Researcher: What surface of the target does the binder cover?

Modeller: It covers a largely helical, acidic face of a DUF302 domain-containing protein from Rhodobacterales, along with the neighbouring loops. All structures and outcomes here are computational estimates, and none has been measured.

Researcher: The target sequence is: MKKLLAMLALAAGPALAEEVVTYDTDQSFDDVTFGLESAIIDAGLVIDHVSHTGDMLERTRADVGSDVVIFDHADIYSFCSAQLSREVMEADPMNVMFCPYDIFVMVRHDAPEVTTIGFRAYPEGEMQKIHDLLDGLARTAIGLD

The starting antibody Fv is: VH: QVQLQESGPGLVKPSETLSLTCTVSGFSIKDDYWHWVRQAPGKGLEWLGVINSYGSTRYNTPFTSRLTISVDTSKNQFSLKLSSVTAADTAVYYCARQTRWDEWHWGQGTLVTVSS VL: EIVLTQSPDFQSVTPKEKVTITCRASQSISSYLHWYQQKPDQSPKLLIKHASTLLSGIPSRFSGSGSGTDFTLTINSLEAEDAATYYCQQNQRSPKTFGQGTKLEIK

Modelled complex:
Amino acid sequence: MKKLLAMLALAAGPALAEEVVTYDTDQSFDDVTFGLESAIIDAGLVIDHVSHTGDMLERTRADVGSDVVIFDHADIYSFCSAQLSREVMEADPMNVMFCPYDIFVMVRHDAPEVTTIGFRAYPEGEMQKIHDLLDGLARTAIGLD
Amino acid sequence: QVQLQESGPGLVKPSETLSLTCTVSGFSIKDDYWHWVRQAPGKGLEWLGVINSYGSTRYNTPFTSRLTISVDTSKNQFSLKLSSVTAADTAVYYCARQTRWDEWHWGQGTLVTVSS
Amino acid sequence: EIVLTQSPDFQSVTPKEKVTITCRASQSISSYLHWYQQKPDQSPKLLIKHASTLLSGIPSRFSGSGSGTDFTLTINSLEAEDAATYYCQQNQRSPKTFGQGTKLEIK
Repeated sequence: MKKLLAMLALAAGPALAEEVVTYDTDQSFDDVTFGLESAIIDAGLVIDHVSHTGDMLERTRADVGSDVVIFDHADIYSFCSAQLSREVMEADPMNVMFCPYDIFVMVRHDAPEVTTIGFRAYPEGEMQKIHDLLDGLARTAIGLD
Repeated sequence: QVQLQESGPGLVKPSETLSLTCTVSGFSIKDDYWHWVRQAPGKGLEWLGVINSYGSTRYNTPFTSRLTISVDTSKNQFSLKLSSVTAADTAVYYCARQTRWDEWHWGQGTLVTVSS
Repeated sequence: EIVLTQSPDFQSVTPKEKVTITCRASQSISSYLHWYQQKPDQSPKLLIKHASTLLSGIPSRFSGSGSGTDFTLTINSLEAEDAATYYCQQNQRSPKTFGQGTKLEIK
């Protein structure tokens, strides 16, 4: 009669079912990042921040006691669209939680000839406008159309 | 084949503006990084800046107030203007294409002399 | 700005010798380093990209190694036509910078 408590372990959500859109390429890191910066500027967007996450992780690797080299390069471009952000936030002000928008570009240490560009998935509905924008930017950055 | 050809005046007076054009043939100017690099006589290479096909630019720090790089995709050209030149700006000026595979192709260079 | 310092500035070498040129960066540039050859009155020619990748058409006696701050160009069994000035370039970030050059002469 007390088996229903074991069912709480089944409530672990589908954490595996998301939630990143990525593209891999054999282009150099510089080819992808300049393409991305160019695409963002052409979309009329302003790059708010570029996080040098790969450099930070490598610089601090010894400080945190790790022997694992994760990335040769990993950058995150953060930006907003004044127009598009206003559209989605006028529809629902809670959409502020999804701003700024981020695109990452990385080269993993275990795959140094592969550059990856990507962004997180966005919820269905109005936020698919953001998904479509970021997908278009990422594809342009690596020469996919 | 892809070729880059620098053109412009070979002699510029001090305090005037140095103006060069790089004509690209055999390939669209789109999707590549387009660089200007110079080399003073007997000296090393000095990167000036880069432009993409949409007009986004980066300039070497000493040149940010004097340097303008522009692109005309309809003519398959990109250009350099360097204002307020002095004798220190005497150099061979190269345009260069950086491909999407990070392979660099260089023009033959043009000497610009800054002299009274 | 990332400063690239090459060593030596000048080297006079005998044909068939192994030649080593170094490039040190003032901070880590990962593997975003290129090596160029420039012969007198010619444009720079890219030999090696990303520290160690030899470009097509470049003789196999050229090789590159290194990452981070210390990079090496090696010419294994020097040929007379290798007399030139050699430059390293970093292109990890703007502004792009070059080493001061290493001039090789044949003795």

H: and L: mark its heavy and light chains, each numbered sequentially, and target residues have no prefix. What does H:Y54→D in CDR-H2 do?

Modeller: Predicted affinity rises, and this mutant becomes the current lead. The tyrosine lies against S38 and D42 on a target helix, whereas the aspartate keeps only D42, bringing like charges together. H:N52 also loses its hydrogen bond to S38. The benefit probably arises elsewhere, as H:R58 gains a salt bridge to D30 and the L:S94 backbone hydrogen-bonds to the same residue.

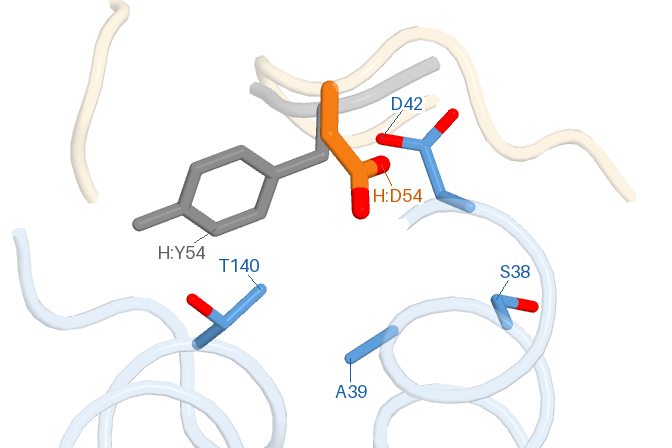
H:Y54→D near S38 and D42, with the old side chain gray, the new one orange and target residues blue. Here and below, any dashes link polar atoms that lie close in one sampled model; the description keeps to bonds found in a majority of the models.

Researcher: And H:Y33→F in CDR-H1?

Modeller: It ranks higher and is carried forward. The tyrosine touches F34 and hydrogen-bonds to the A141 backbone. Without the hydroxyl, the ring settles against Q27, I142 and G143. Meanwhile H:R58 gains a salt bridge to D31, and H:D102 no longer sits close to that acid, which may outweigh the hydrogen bonds lost.

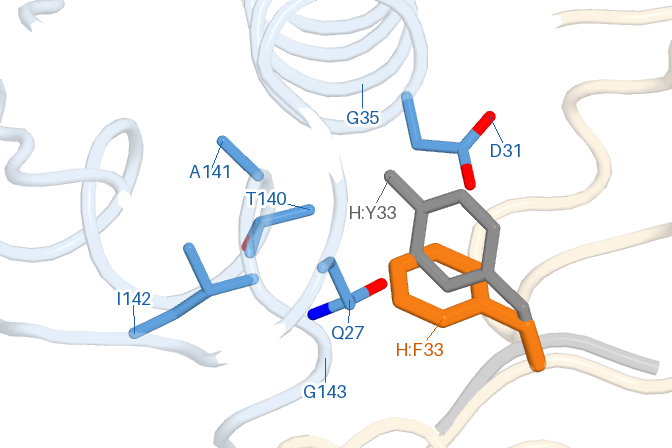
H:Y33→F with Q27, A141, I142 and G143.

Researcher: What about H:F33→Y + H:R100→Y, the latter in CDR-H3?

Modeller: Predicted affinity falls sharply, so neither is kept. H:R100 in the lead hydrogen-bonds along D24 to D26. In the mutant the pose shifts, H:Y100 lies against I142 and G143, and H:Y33 returns to F34. CDR-H1 also loses hydrogen bonds to G143 and D145. These broken links may explain the drop, but the mutations cannot be judged separately.

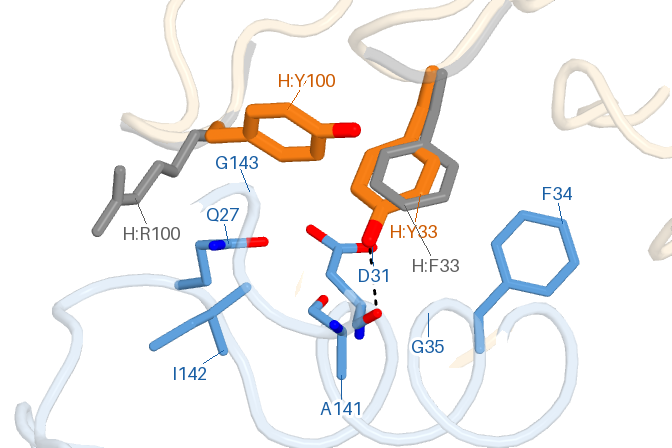
H:F33→Y + H:R100→Y with Q27, F34, I142 and G143.

Researcher: How does L:N91→H in CDR-L3 fare?

Modeller: It ranks lower, and asparagine stays. Either residue only grazes S28 and D31, so the local contacts explain little. L:H50 loses a hydrogen bond to the D26 backbone, perhaps an indirect cost of accommodating the ring.

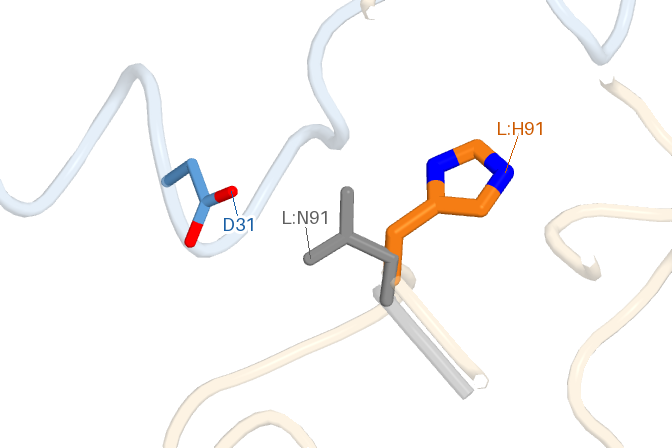
L:N91→H beside D31.

Researcher: What happens with H:W101→K in CDR-H3 + L:S31→K in CDR-L1?

Modeller: The pair is predicted to stabilize the complex and joins the current lead. H:W101 rests on D26, while its replacement finds no lasting partner. L:K31 keeps the serine's contact with E113 and adds a salt bridge to D26, a plausible fit between these acidic loops. The pose also shifts, bringing H:F33, H:V50 and H:N52 onto F34. Neither lysine can take sole credit.

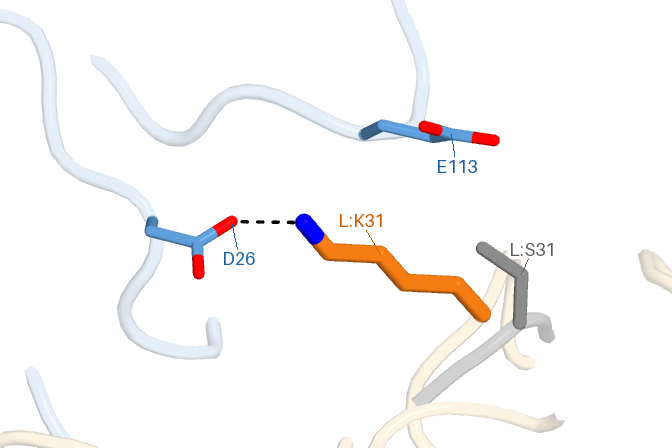
L:S31→K with D26 and E113.

Researcher: What does H:F33→R give?

Modeller: An expected weaker binder, so the lead stands. Phenylalanine lies against D31 and F34. Arginine still touches F34 and adds a salt bridge and a hydrogen bond to D31. These apparently fail to repay the loss of the ring or the cost of partly burying a charge.

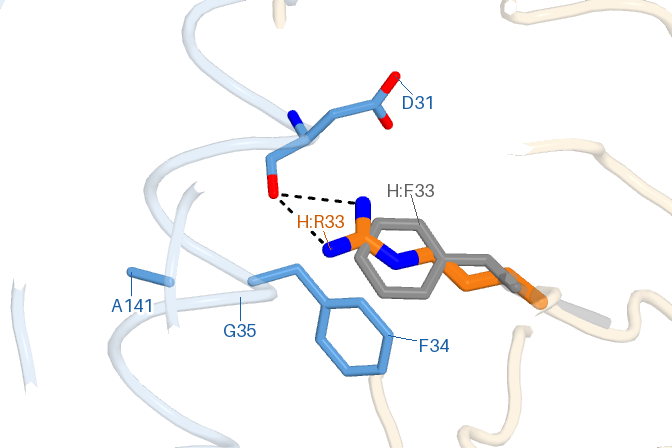
H:F33→R with D31, F34 and G35.

Researcher: And H:D54→Y + H:T57→I + H:R100→V?

Modeller: The predicted effect is negative, and all are dropped. In CDR-H2, H:Y54 touches D42 but gives up S38, while H:57 only skims F34 with either side chain. Valine cannot make the hydrogen bonds that H:R100 offers Q27 and the A141 backbone. That is a likely cost, though tyrosine at H:54 also ranks below aspartate in the earlier comparison.

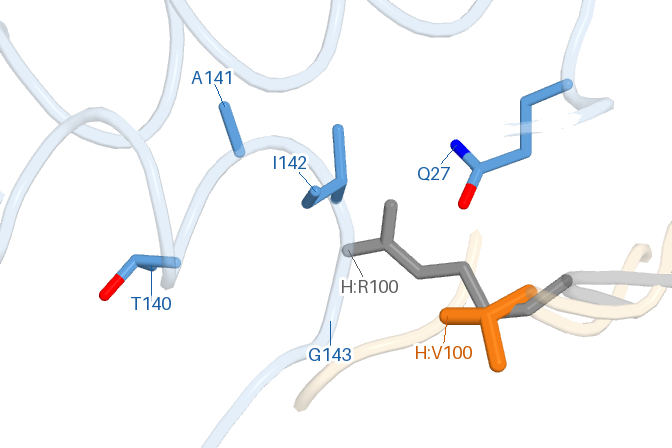
H:R100→V with Q27, A141 and G143.

Researcher: How about H:F33→S?

Modeller: Predicted affinity falls, so phenylalanine remains. Serine hardly reaches F34 and loses the contact with D31. Although H:R100 gains a hydrogen bond to the T140 backbone, the ring's broad surface seems to matter more.

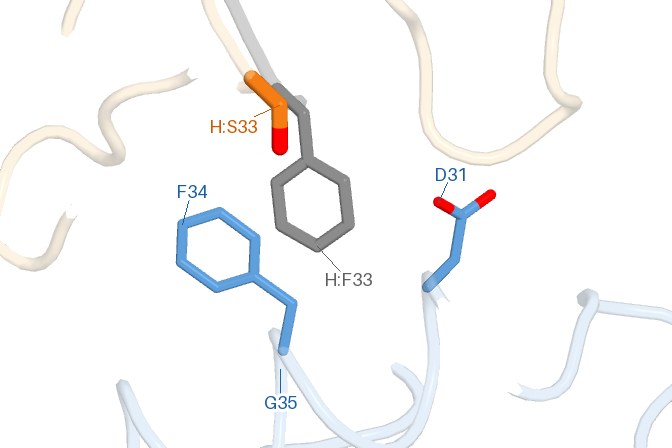
H:F33→S with D31, F34 and G35.

Researcher: What comes of H:R58→F + L:S30→V + L:S94→H, in CDR-H2, CDR-L1 and CDR-L3?

Modeller: The mutant ranks far lower and is set aside. In the lead, H:R58 forms salt bridges with D30 and E37 and hydrogen-bonds to T33, L:S30 bonds to the P112 backbone, and the L:S94 backbone bonds to D30. The mutant cannot be placed reliably, so its contacts are unknown. Phenylalanine cannot form those salt bridges, but any of the mutations could contribute.

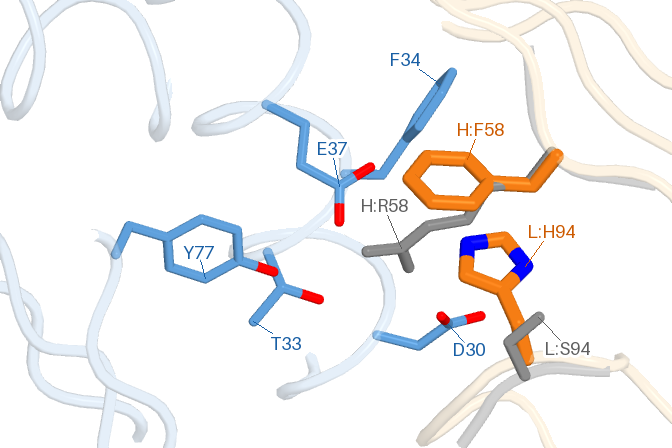
H:R58→F + L:S94→H overlaid on the lead's pose, near D30, T33 and E37.

Researcher: And H:N52→S in CDR-H2 + H:Q98→E + H:D102→Q in CDR-H3?

Modeller: This is expected to be a stronger binder and becomes the current lead. H:S52 keeps the contact with F34 and now hydrogen-bonds to S38. H:Q102 replaces an acid near D31 with a neutral amide that hydrogen-bonds to S28 and D31. H:E98 does the reverse, trading a hydrogen bond to D31 for a nearby like charge. The gains plausibly outweigh that cost, so the glutamate may just be a passenger.

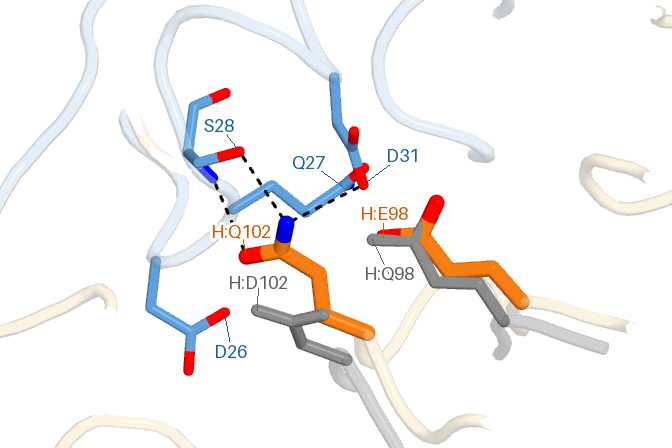
H:Q98→E + H:D102→Q with Q27, S28 and D31.

Researcher: What about H:S56→L in CDR-H2 + L:K31→N?

Modeller: Predicted affinity is about level, and the lead is unchanged. Leucine keeps the serine's contacts with F34 and S38 and extends to E37. L:N31 still touches E113 but loses the hydrogen bond to its backbone. The effects could cancel, or both could be small.

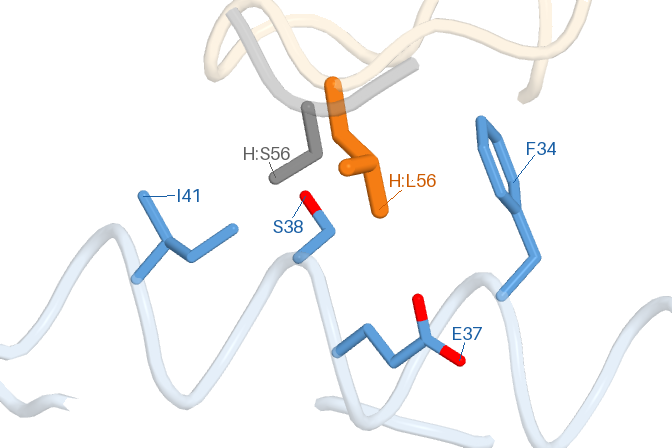
H:S56→L with F34, E37, S38 and I41.

Researcher: What does H:R58→S do?

Modeller: It is predicted to destabilize the complex severely, so arginine stays. No dependable pose emerges. Serine has neither the charge nor the length to span D30 and E37 while bonding to T33 and lying against F34. As a lone mutation, it points to H:R58 as an anchor, whose loss might also account for the earlier mutant carrying H:F58.

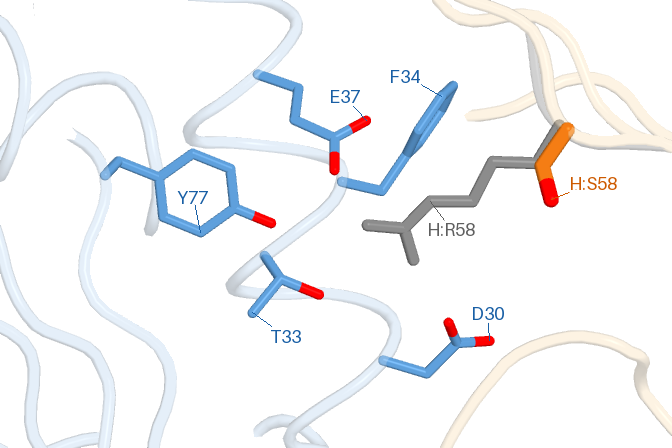
H:R58→S overlaid on the lead's pose, near D30, T33, F34 and E37.

Researcher: And H:S56→L by itself?

Modeller: It ranks about the same and is not adopted. Leucine again adds E37 to its contacts, and H:R100 gains hydrogen bonds. However, H:D54 slips off S38 and sits near the like charge of D42, which may offset the gains.

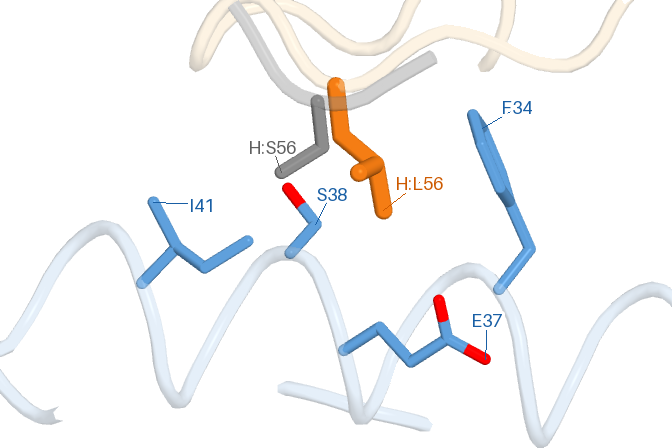
H:S56→L alone, with F34, E37, S38 and I41.

Researcher: How does H:D54→P + H:S56→L fare?

Modeller: The predicted effect is positive, and both are kept. Proline gives up the aspartate's hydrogen bond to S38 but rests against S38, I41 and D42 without a negative charge. Leucine now reaches I41 as well as F34, E37 and S38, so together they offer the helix a nonpolar patch. Since leucine alone makes little difference, the gain probably comes from proline or from the pairing.

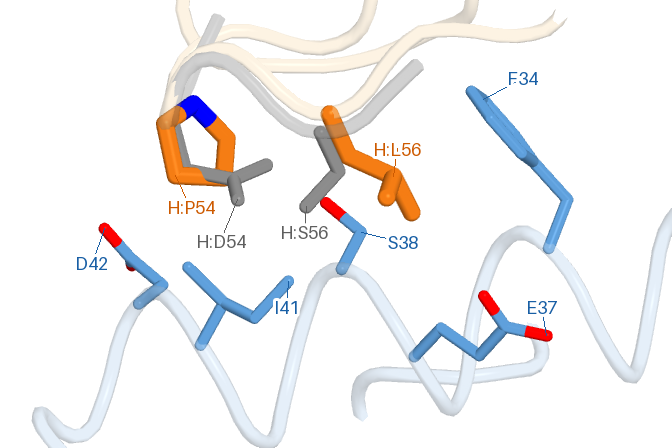
H:D54→P + H:S56→L with F34, E37, S38, I41 and D42.

Researcher: Which design is best overall?

Modeller: That mutant, which ranks far above the start. It carries H:Y33→F + H:N52→S + H:Y54→P + H:S56→L + H:Q98→E + H:W101→K + H:D102→Q + L:S31→K.

Its sequence is: VH: QVQLQESGPGLVKPSETLSLTCTVSGFSIKDDFWHWVRQAPGKGLEWLGVISSPGLTRYNTPFTSRLTISVDTSKNQFSLKLSSVTAADTAVYYCARETRKQEWHWGQGTLVTVSS VL: EIVLTQSPDFQSVTPKEKVTITCRASQSISKYLHWYQQKPDQSPKLLIKHASTLLSGIPSRFSGSGSGTDFTLTINSLEAEDAATYYCQQNQRSPKTFGQGTKLEIK

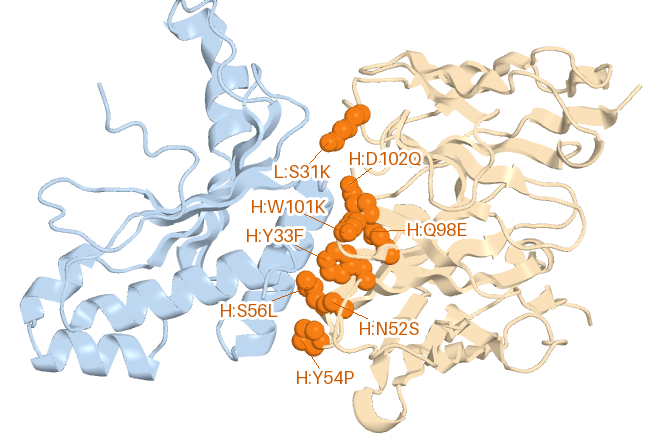
The final complex, with the target pale blue, the binder pale orange and side chains that differ from the start as orange spheres.

Researcher: So what does this target want from a binder?

Modeller: The predictions favor arginine at H:58, bridging D30 and E37, and close packing around F34, with phenylalanine at H:33 supported by H:V50 and H:S52. Further along the helix, they favor nonpolar proline at H:54 together with leucine at H:56, covering I41.

Around that core they lean toward hydrogen-bond donors and well-placed positive charges: glutamine at H:102 for S28 and D31, lysine at L:31 for D26 and E113, and arginine at H:100 for the T140 and A141 backbone. Those preferences are less certain, because each comes from combined mutations. The unchanged L:Y32 and L:K96 add hydrogen bonds and salt bridges, respectively.

The predictions argue against removing H:R58, putting tyrosine, arginine or serine at H:33, restoring tyrosine at H:54, or placing histidine at L:91. Even on this acidic surface, they do not favor a new salt bridge that costs the ring beside F34.